Designing a Helical Minibinder for an ACT Domain-Containing Protein

An arginine, long and positively charged, stands on a strand of this binding site, near a sheet surface of valines and isoleucines bordered by charged residues. The target is an ACT domain-containing protein from Candidatus Micrarchaeota, and the binder is a 66-residue, three-helix design. Structures and outcomes alike are computed rather than measured, with each change's effect inferred from the predicted interface.

Target sequence: MRELIVVAKDRVGLLAQISKILGDKNINIDSVSVETLGKDAIIHLVASRENEATKLLEDAGFKVTASDVIVLKIDDQPGELAKVALTLAEAGVNIRSVLFLRKEESKGLFAVKVNKPDKAVEILKDYL

Starting binder: DEVEKARELLERLRNSPNFDEDAEWLADFLSRVIDYVEKTGSERALTVLETVASIIRQILEEEENQ

The two are predicted to dock like this:
């Protein structure tokens, strides 16, 4: 699974424009995170039909890249995410980002990026 | 060495025959992120560096394939 990352000049209505472009083609945004660094914006998206979403945004003039993410299924109970984070930390794996995707039954699905993805997959296989 | 790779990308982008206003903004953004990494060394700064560098590599690879 891949997240899309959009970089742009920060401005009013930036996310609204992106959302409209994707929504006009019935592409769902499962998760979004916006961070700013000075006058620049970085938007992390998990969307349906990733390749089509990329093309639509690039055709609109946005700079887009994709990054692999690990999808974890974590019990929807207090402290469960902290257990996962601690397990990674004890193995020397640093978490770079976490995006909540959706709840399925009693579990939350999370898109996670780490500095050592092969190791994370090995130690977290019960959550995949 | 991530900073060194980013500086090499910055030079390649600035010397590209297709350097335009968007590329100029990306070059300036990467330059600002390099400064941020050098001053802080933070994982956040490194993550932003990798993101911007990835976009620049894509642009340069597309130029090579045309």
């Amino acid at each position: 699974m891949r997240e899309l990352i959009v970089v742009a000049k920060d401005r009013v209505g930036l996310l609204a424009q992106i959302s409209k472009i994707l929504g006009d083609k019935n592409i769902n945004i499962d998760s979004v995170s916006v961070e700013t660094l000075g006058k620049d914006a970085i938007i992390h998206l998990v969307a349906s039909r990733e390749n089509e979403a990329t093309k639509l945004l690039e055709d609109a003039g946005f700079k887009v890249t994709a990054s692999d993410v690990i999808v974890l299924k974590i019990d929807d109970q207090p402290g469960e995410l902290a257990k996962v984070a601690l397990t990674l930390a004890e193995a020397g794996v640093n978490i770079r980002s976490v995006l909540f995707l959706r709840k399925e039954e009693s579990k939350g699905l999370f898109a996670v990026k780490v500095n050592k993805p092969d190791k994370a997959v090995e130690i977290l296989k019960d959550y995949l | 060495d991530e900073v060194e790779k980013a500086r090499e990308l910055l030079e390649r982008l600035r010397n590209s025959p297709n350097f335009d206003e968007d590329a100029e903004w990306l070059a300036d953004f990467l330059s600002r992120v390099i400064d941020y990494v050098e001053k802080t060394g933070s994982e956040r700064a490194l993550t932003v560096l990798e993101t911007v560098a990835s976009i620049i590599r894509q642009i340069l690879e597309e130029e090579e394939n045309q």

Initially, the binder's second and third helices meet the target. Each candidate makes changes to the baseline, the best binder so far.

(1) The candidate with F to V at position 29, V to I at 48, E to H at 50 and I to V at 55 is predicted to lower affinity. On helix 2, V29 loses phenylalanine's packing against target V7 and I42. On helix 3, I48 still meets target I42, H50 trades a salt bridge with target R96 for a hydrogen bond and packing, and V55 loses target K63. No single loss can be blamed.

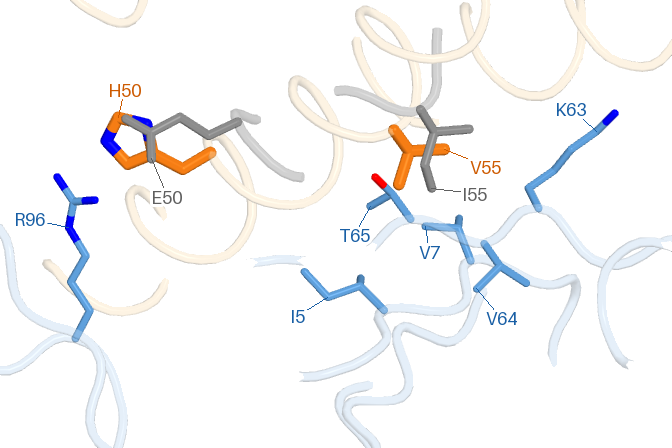
Changes I to V at 55 and E to H at 50 near target V7, K63, T65 and R96, with old side chains gray, new ones orange and target residues blue. Throughout, dashed lines are the polar contacts of just the one model drawn; some don't hold up in repeat predictions, and the text doesn't count them.

(2) For L to V at position 26 and I to V at 55, predicted binding is much lower, and no reliable complex emerges. Both original residues rest against target K63, so shortening them together may leave that lysine poorly supported.

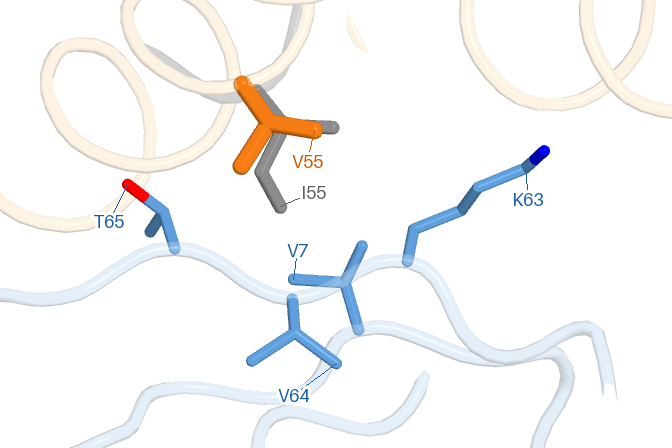
Change I to V at 55, overlaid on the earlier pose, near target V7, K63 and T65.

(3) In this model, L to Y at position 46 and T to S at 51 appear to improve binding. On helix 3, Y46 brushes target R96, where leucine made no lasting contact. The smaller S51 exchanges packing on target I5 for light contact with I5, V7, I42 and H44. Binder E2 gains a salt bridge to target R96, and binder W25 and F29 pack more broadly, suggesting a subtly different seating. Both changes enter the baseline.

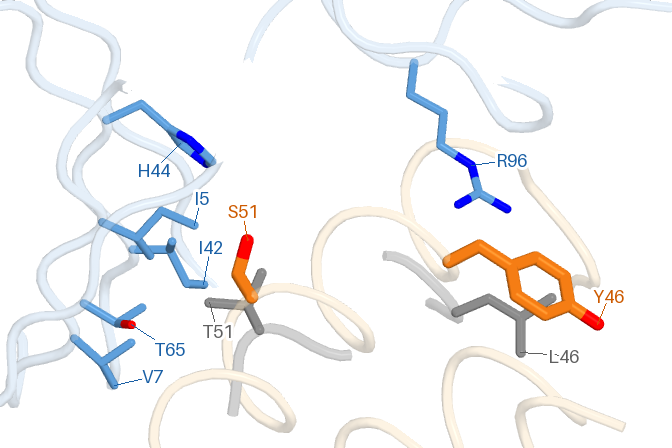
Changes T to S at 51 and L to Y at 46 near target I5, H44 and R96.

(4) Against the baseline, D to W at position 22 and R to I at 32 give a far looser predicted hold, with no dependable pose. Binder D22 and R32, both on helix 2, form salt bridges with target K63 and D40 respectively, which neither uncharged replacement can supply.

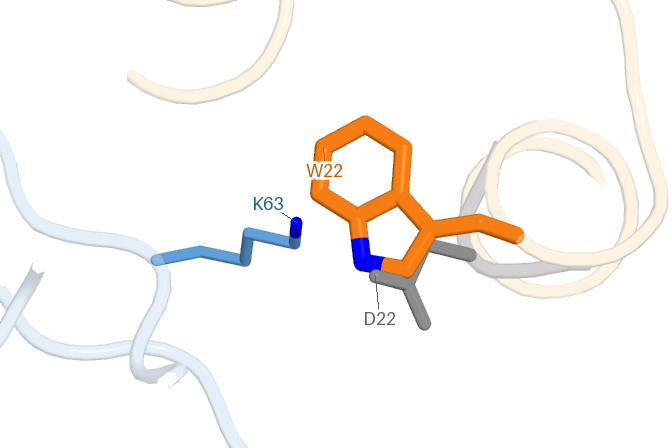
Change D to W at 22, overlaid on the earlier pose, near target K63.

(5) Combining R to I at position 32, Y to F at 36, R to Y at 44 and I to V at 55 sharply reduces predicted affinity. The complex is too uncertain to inspect. Binder R32's partnership with target D40 is again removed, although disturbed contacts near target L37, E35 or V7 could also contribute.

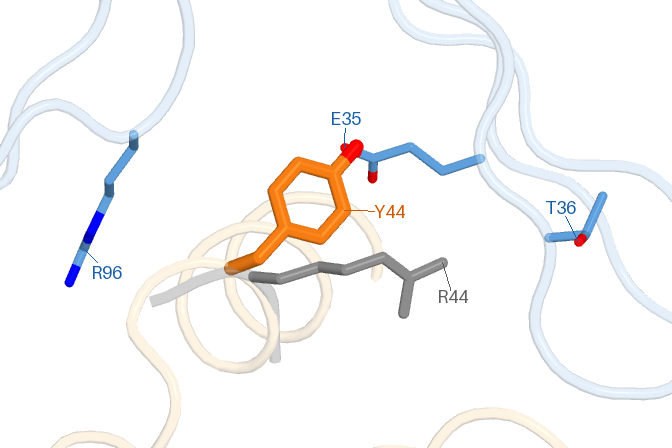
Change R to Y at 44, overlaid on the earlier pose, near target E35 and T36.

(6) With E to K at position 2, W to Y at 25, V to P at 33 and R to Q at 44, computed binding is much lower, and the binder finds no settled placement. Binder W25 normally covers target V7, A8 and K9 and hydrogen-bonds to D40, which tyrosine may not reproduce. Proline may also distort helix 2, and K2 risks repelling target R96.

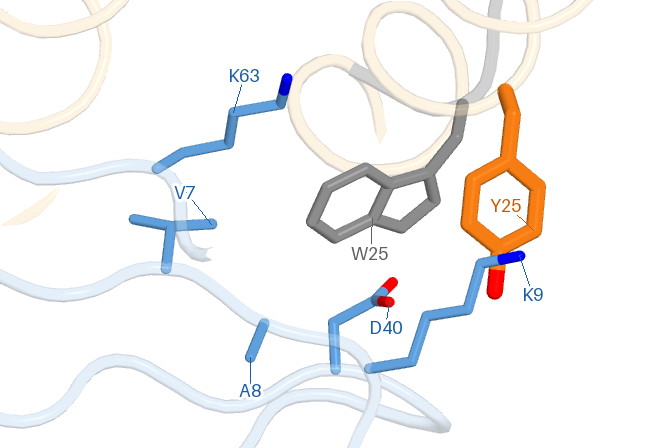
Change W to Y at 25, overlaid on the earlier pose, near target V7, K9 and D40.

(7) Changing E to D at position 2 and I to M at 59 leaves modelled binding no better or worse. The shorter D2 loses helix 1's salt bridge to target R96, suggesting that this link is dispensable. Neither residue at 59 steadily touches the target. The baseline stands.

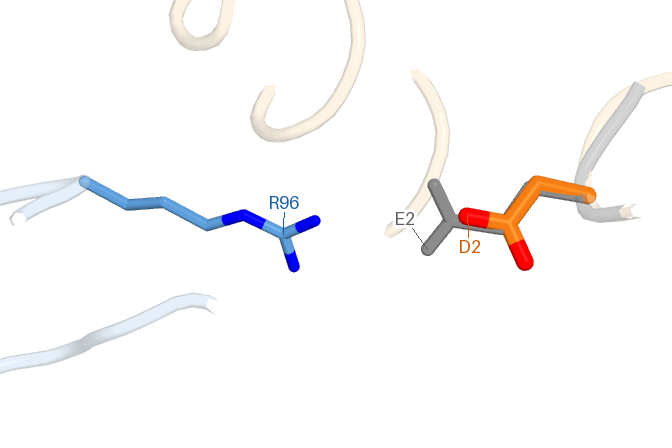
Change E to D at 2 near target R96.

(8) The predicted hold after E to Y at position 2 and Q to G at 58 is far looser. Binder Y2 only grazes target R96. Glycine gives up Q58's packing on target T65 and its hydrogen bonds to T65 and the V64 backbone. Since position 2 can lose its salt bridge, glycine is the likelier cause, perhaps also by weakening helix 3.

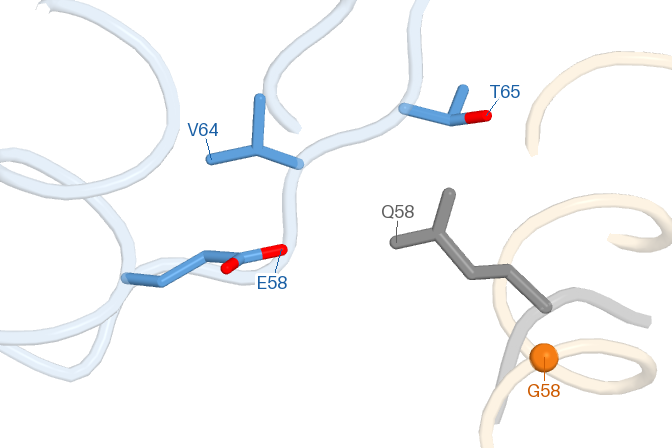
Change Q to G at 58 near target V64 and T65.

(9) Pairing W to H at position 25 with S to T at 54 is predicted to cut affinity severely, leaving no trustworthy pose. Binder S54 scarcely meets target T65, whereas W25 spans target V7 to K9. Histidine's smaller ring is therefore the more plausible cause.

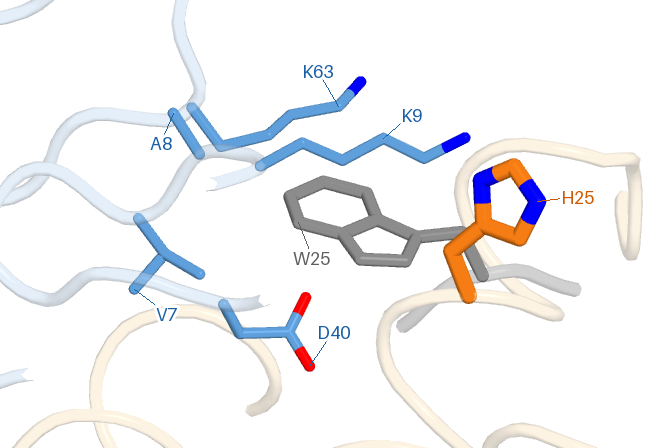
Change W to H at 25, overlaid on the earlier pose, near target V7, K9 and D40.

(10) For F to I at position 29, Y to L at 36, R to M at 44 and I to N at 59, predicted binding is lower. Binder I29 keeps target D40 but loses V7, L37 and I42, while L36 retains only a glancing contact with L37. Binder M44 packs against target E35, and N59 stays clear. Thinner hydrophobic coverage may contribute, though no change is isolated.

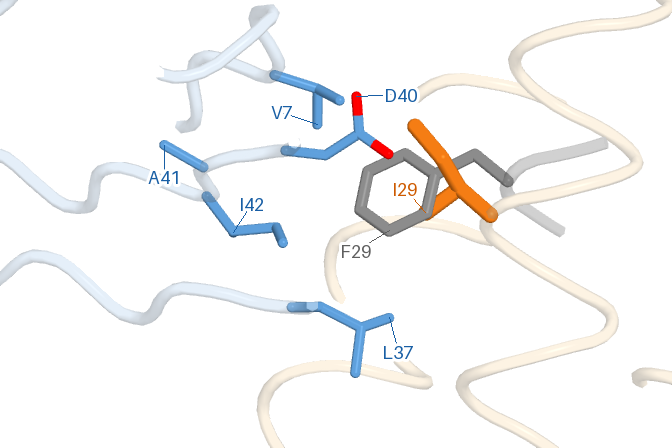
Change F to I at 29 near target V7, L37, D40 and I42.

(11) In the model, K to E at position 5, S to H at 16, V to I at 48 and I to V at 55 make the binder better at binding. The first two, in helix 1 and a loop, make no steady target contact. Binder I48 stays on target I42, while V55 drops V64 and reaches I5. Binder T47 and I59 now pack on target R96 and K63 respectively, although Q58 loses its hydrogen bonds. Helix 3 may fit more snugly, but V55 also appears in weaker candidates, so credit belongs to the combination. All four changes join the baseline.

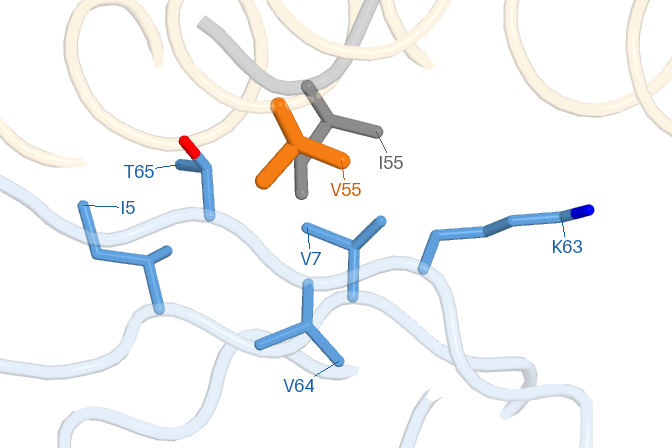
Change I to V at 55 near target I5, V7, K63 and T65.

(12) With E to Q at both positions 43 and 62, the predicted hold is neither firmer nor looser. Binder Q43 loses a salt bridge to target R96 but hydrogen-bonds to N94 and the I95 backbone. Binder Q62 replaces a like-charge approach to target E58 with a hydrogen bond. These effects may cancel or simply be small, and neither change is kept.

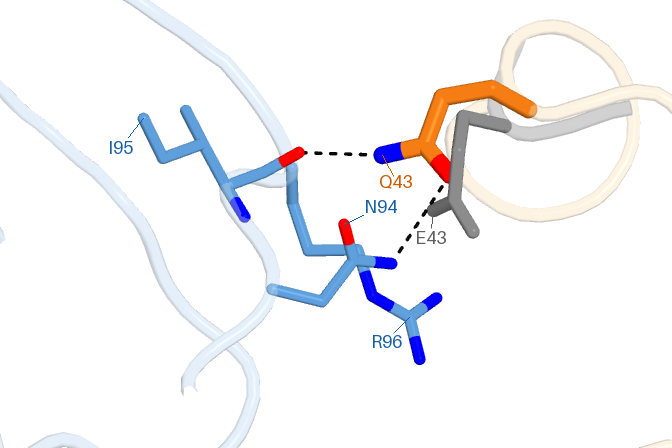
Change E to Q at 43 near target N94, I95 and R96.

(13) The candidate with Y to L at position 36 and E to A at 63 is predicted to be affinity-neutral. Leucine packs on target L37 as tyrosine does, so an aromatic ring seems unnecessary there. Binder position 63 has no steady contact either way, and the baseline remains.

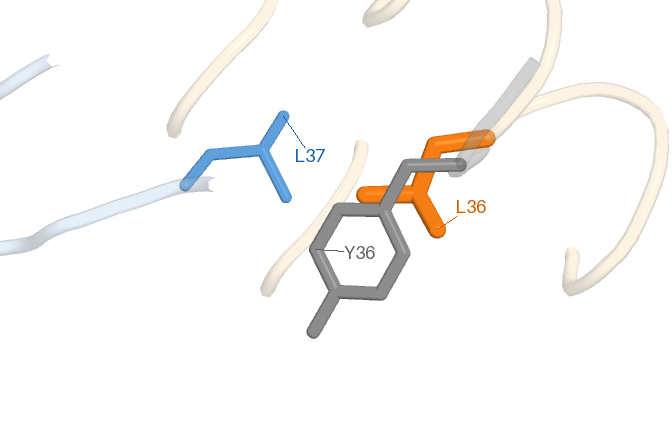
Change Y to L at 36 near target L37.

(14) For E to V at position 2, L to F at 26, E to D at 50 and E to S at 62, expected binding is lower. Binder V2 and D50 both abandon target R96, with D50 pairing with K113 instead. Binder F26 still packs on target K63, and S62 loses contact. Withdrawing both acids from the arginine may be costly, though the bulkier F26 could also matter.

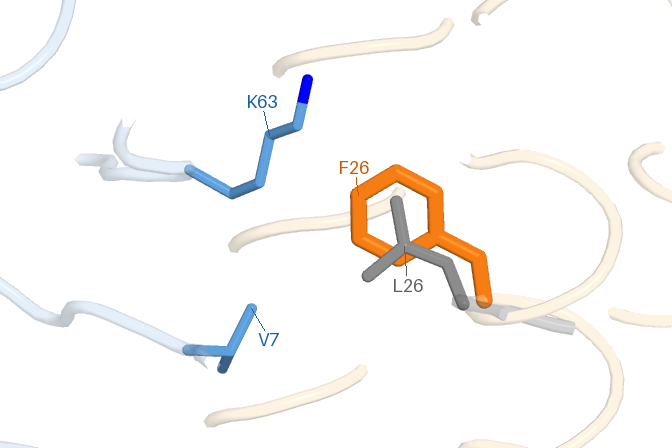
Change L to F at 26 near target V7 and K63.

(15) Changing E to A at position 2 and R to I at 32 leaves modelled binding far worse. Binder A2 loses target R96, a loss tolerated earlier. Binder I32 packs on target L37 and escapes the like charge of K39, but forfeits the salt bridge to D40. Every candidate carrying I32 fares much worse, which points to that bridge.

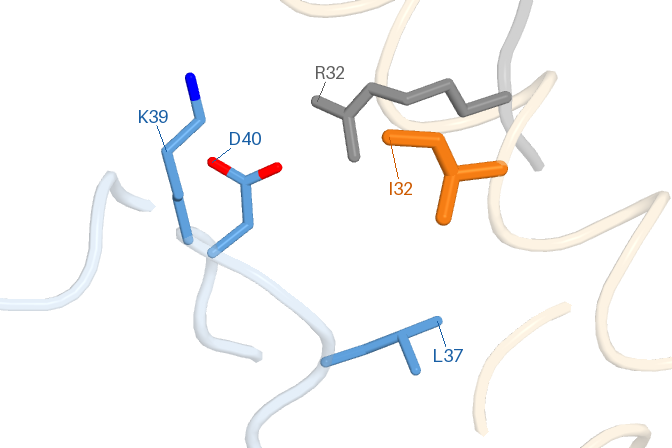
Change R to I at 32 near target L37, K39 and D40.

(16) After F to V at position 29 and S to A at 31, the predicted hold is about as firm as the baseline's. Binder V29 loses target V7, L37 and I42, and position 31 remains out of contact. Binder R32 gains a hydrogen bond to the target L37 backbone, but does so in candidate 10 too, so the contacts do not explain this tolerance. Neither change is retained.

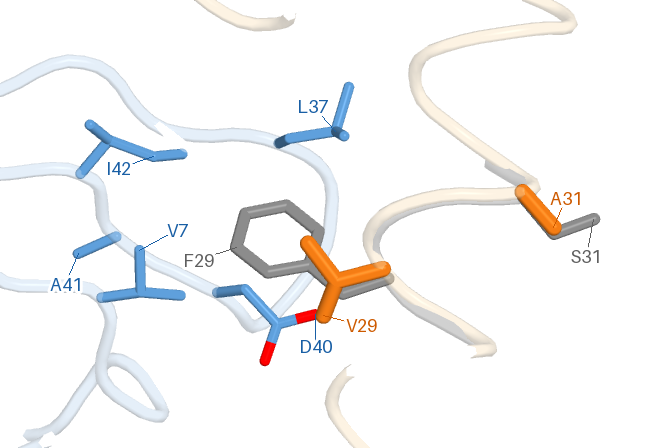
Changes F to V at 29 and S to A at 31, with target V7, L37, D40 and I42.

(17) Together, V to A at position 33, E to Q at 43, E to D at 50 and Q to R at 58 are computed to be affinity-neutral. Binder A33, like valine, just brushes target L37. Binder Q43 and D50 give up salt bridges to target R96, but Q43 hydrogen-bonds to it and D50 pairs with K113. Binder R58 keeps packing on target T65 and adds a salt bridge to target E58, possibly compensating. The baseline is unchanged.

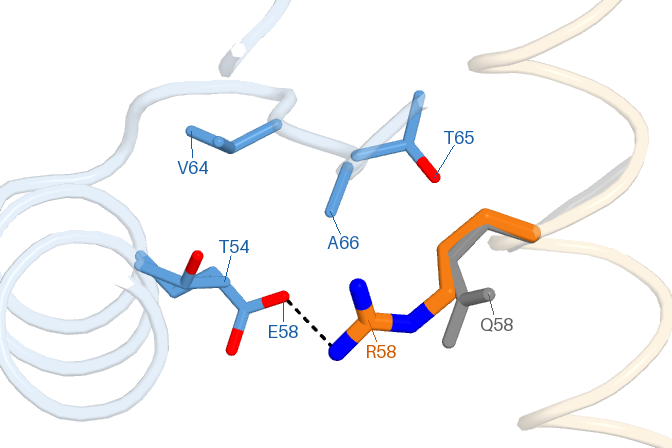
Change Q to R at 58 near target E58 and T65.

(18) For E to Q at position 2, W to N at 25, F to M at 29 and R to H at 44, predicted binding is much lower. Binder N25 makes none of tryptophan's contacts, M29 loses target L37 and I42, and Q2 and H44 merely skim target R96 and E35 respectively. As in the other candidates lacking it, losing W25 is a likely cause.

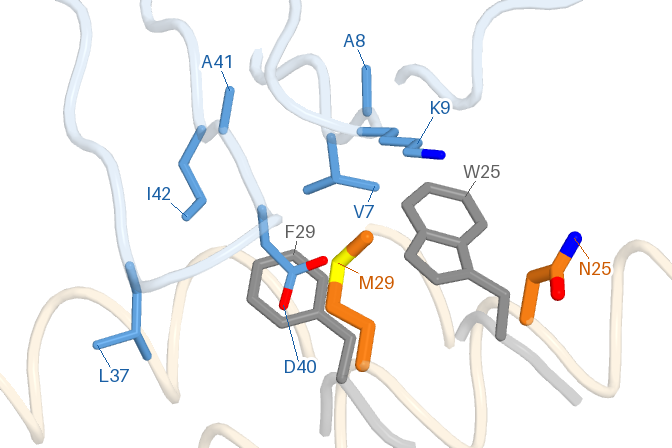
Changes F to M at 29 and W to N at 25 near target V7, K9, D40 and I42.

The best design is candidate 11, carrying E5, H16, Y46, I48, S51 and V55. It is predicted to bind far better than the starting design, with a confidently modelled interface.

Final binder: DEVEEARELLERLRNHPNFDEDAEWLADFLSRVIDYVEKTGSERAYTILESVASVIRQILEEEENQ

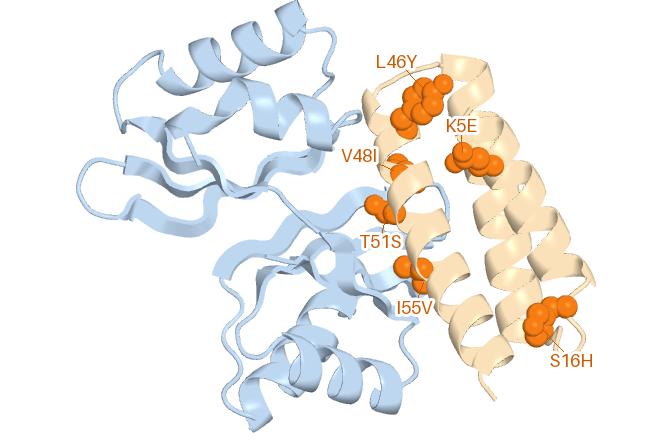
The final complex, with the target pale blue, the binder pale orange and side chains that differ from the start as orange spheres.

Although no change is tested alone, the predictions most clearly favor tryptophan at binder position 25, covering target V7 to K9, and arginine at 32, both engaging target D40. Along helix 3, they favor the combination of Y46, I48, a small S51 and V55, with the last three facing the sheet around target I5, V7 and I42. Position 58 suits a long side chain, glutamine or arginine, against target T65. Binder D22 and L26 are best kept beside target K63, and some acidic presence near target R96 seems prudent, though individual bridges there appear expendable. Position 36 accepts tyrosine or leucine, and F29 gives the broadest packing, although valine is tolerated in one setting. The predictions argue against shrinking W25, making position 32 hydrophobic, shortening 26 and 55 together, and placing glycine or proline in the contacting helices.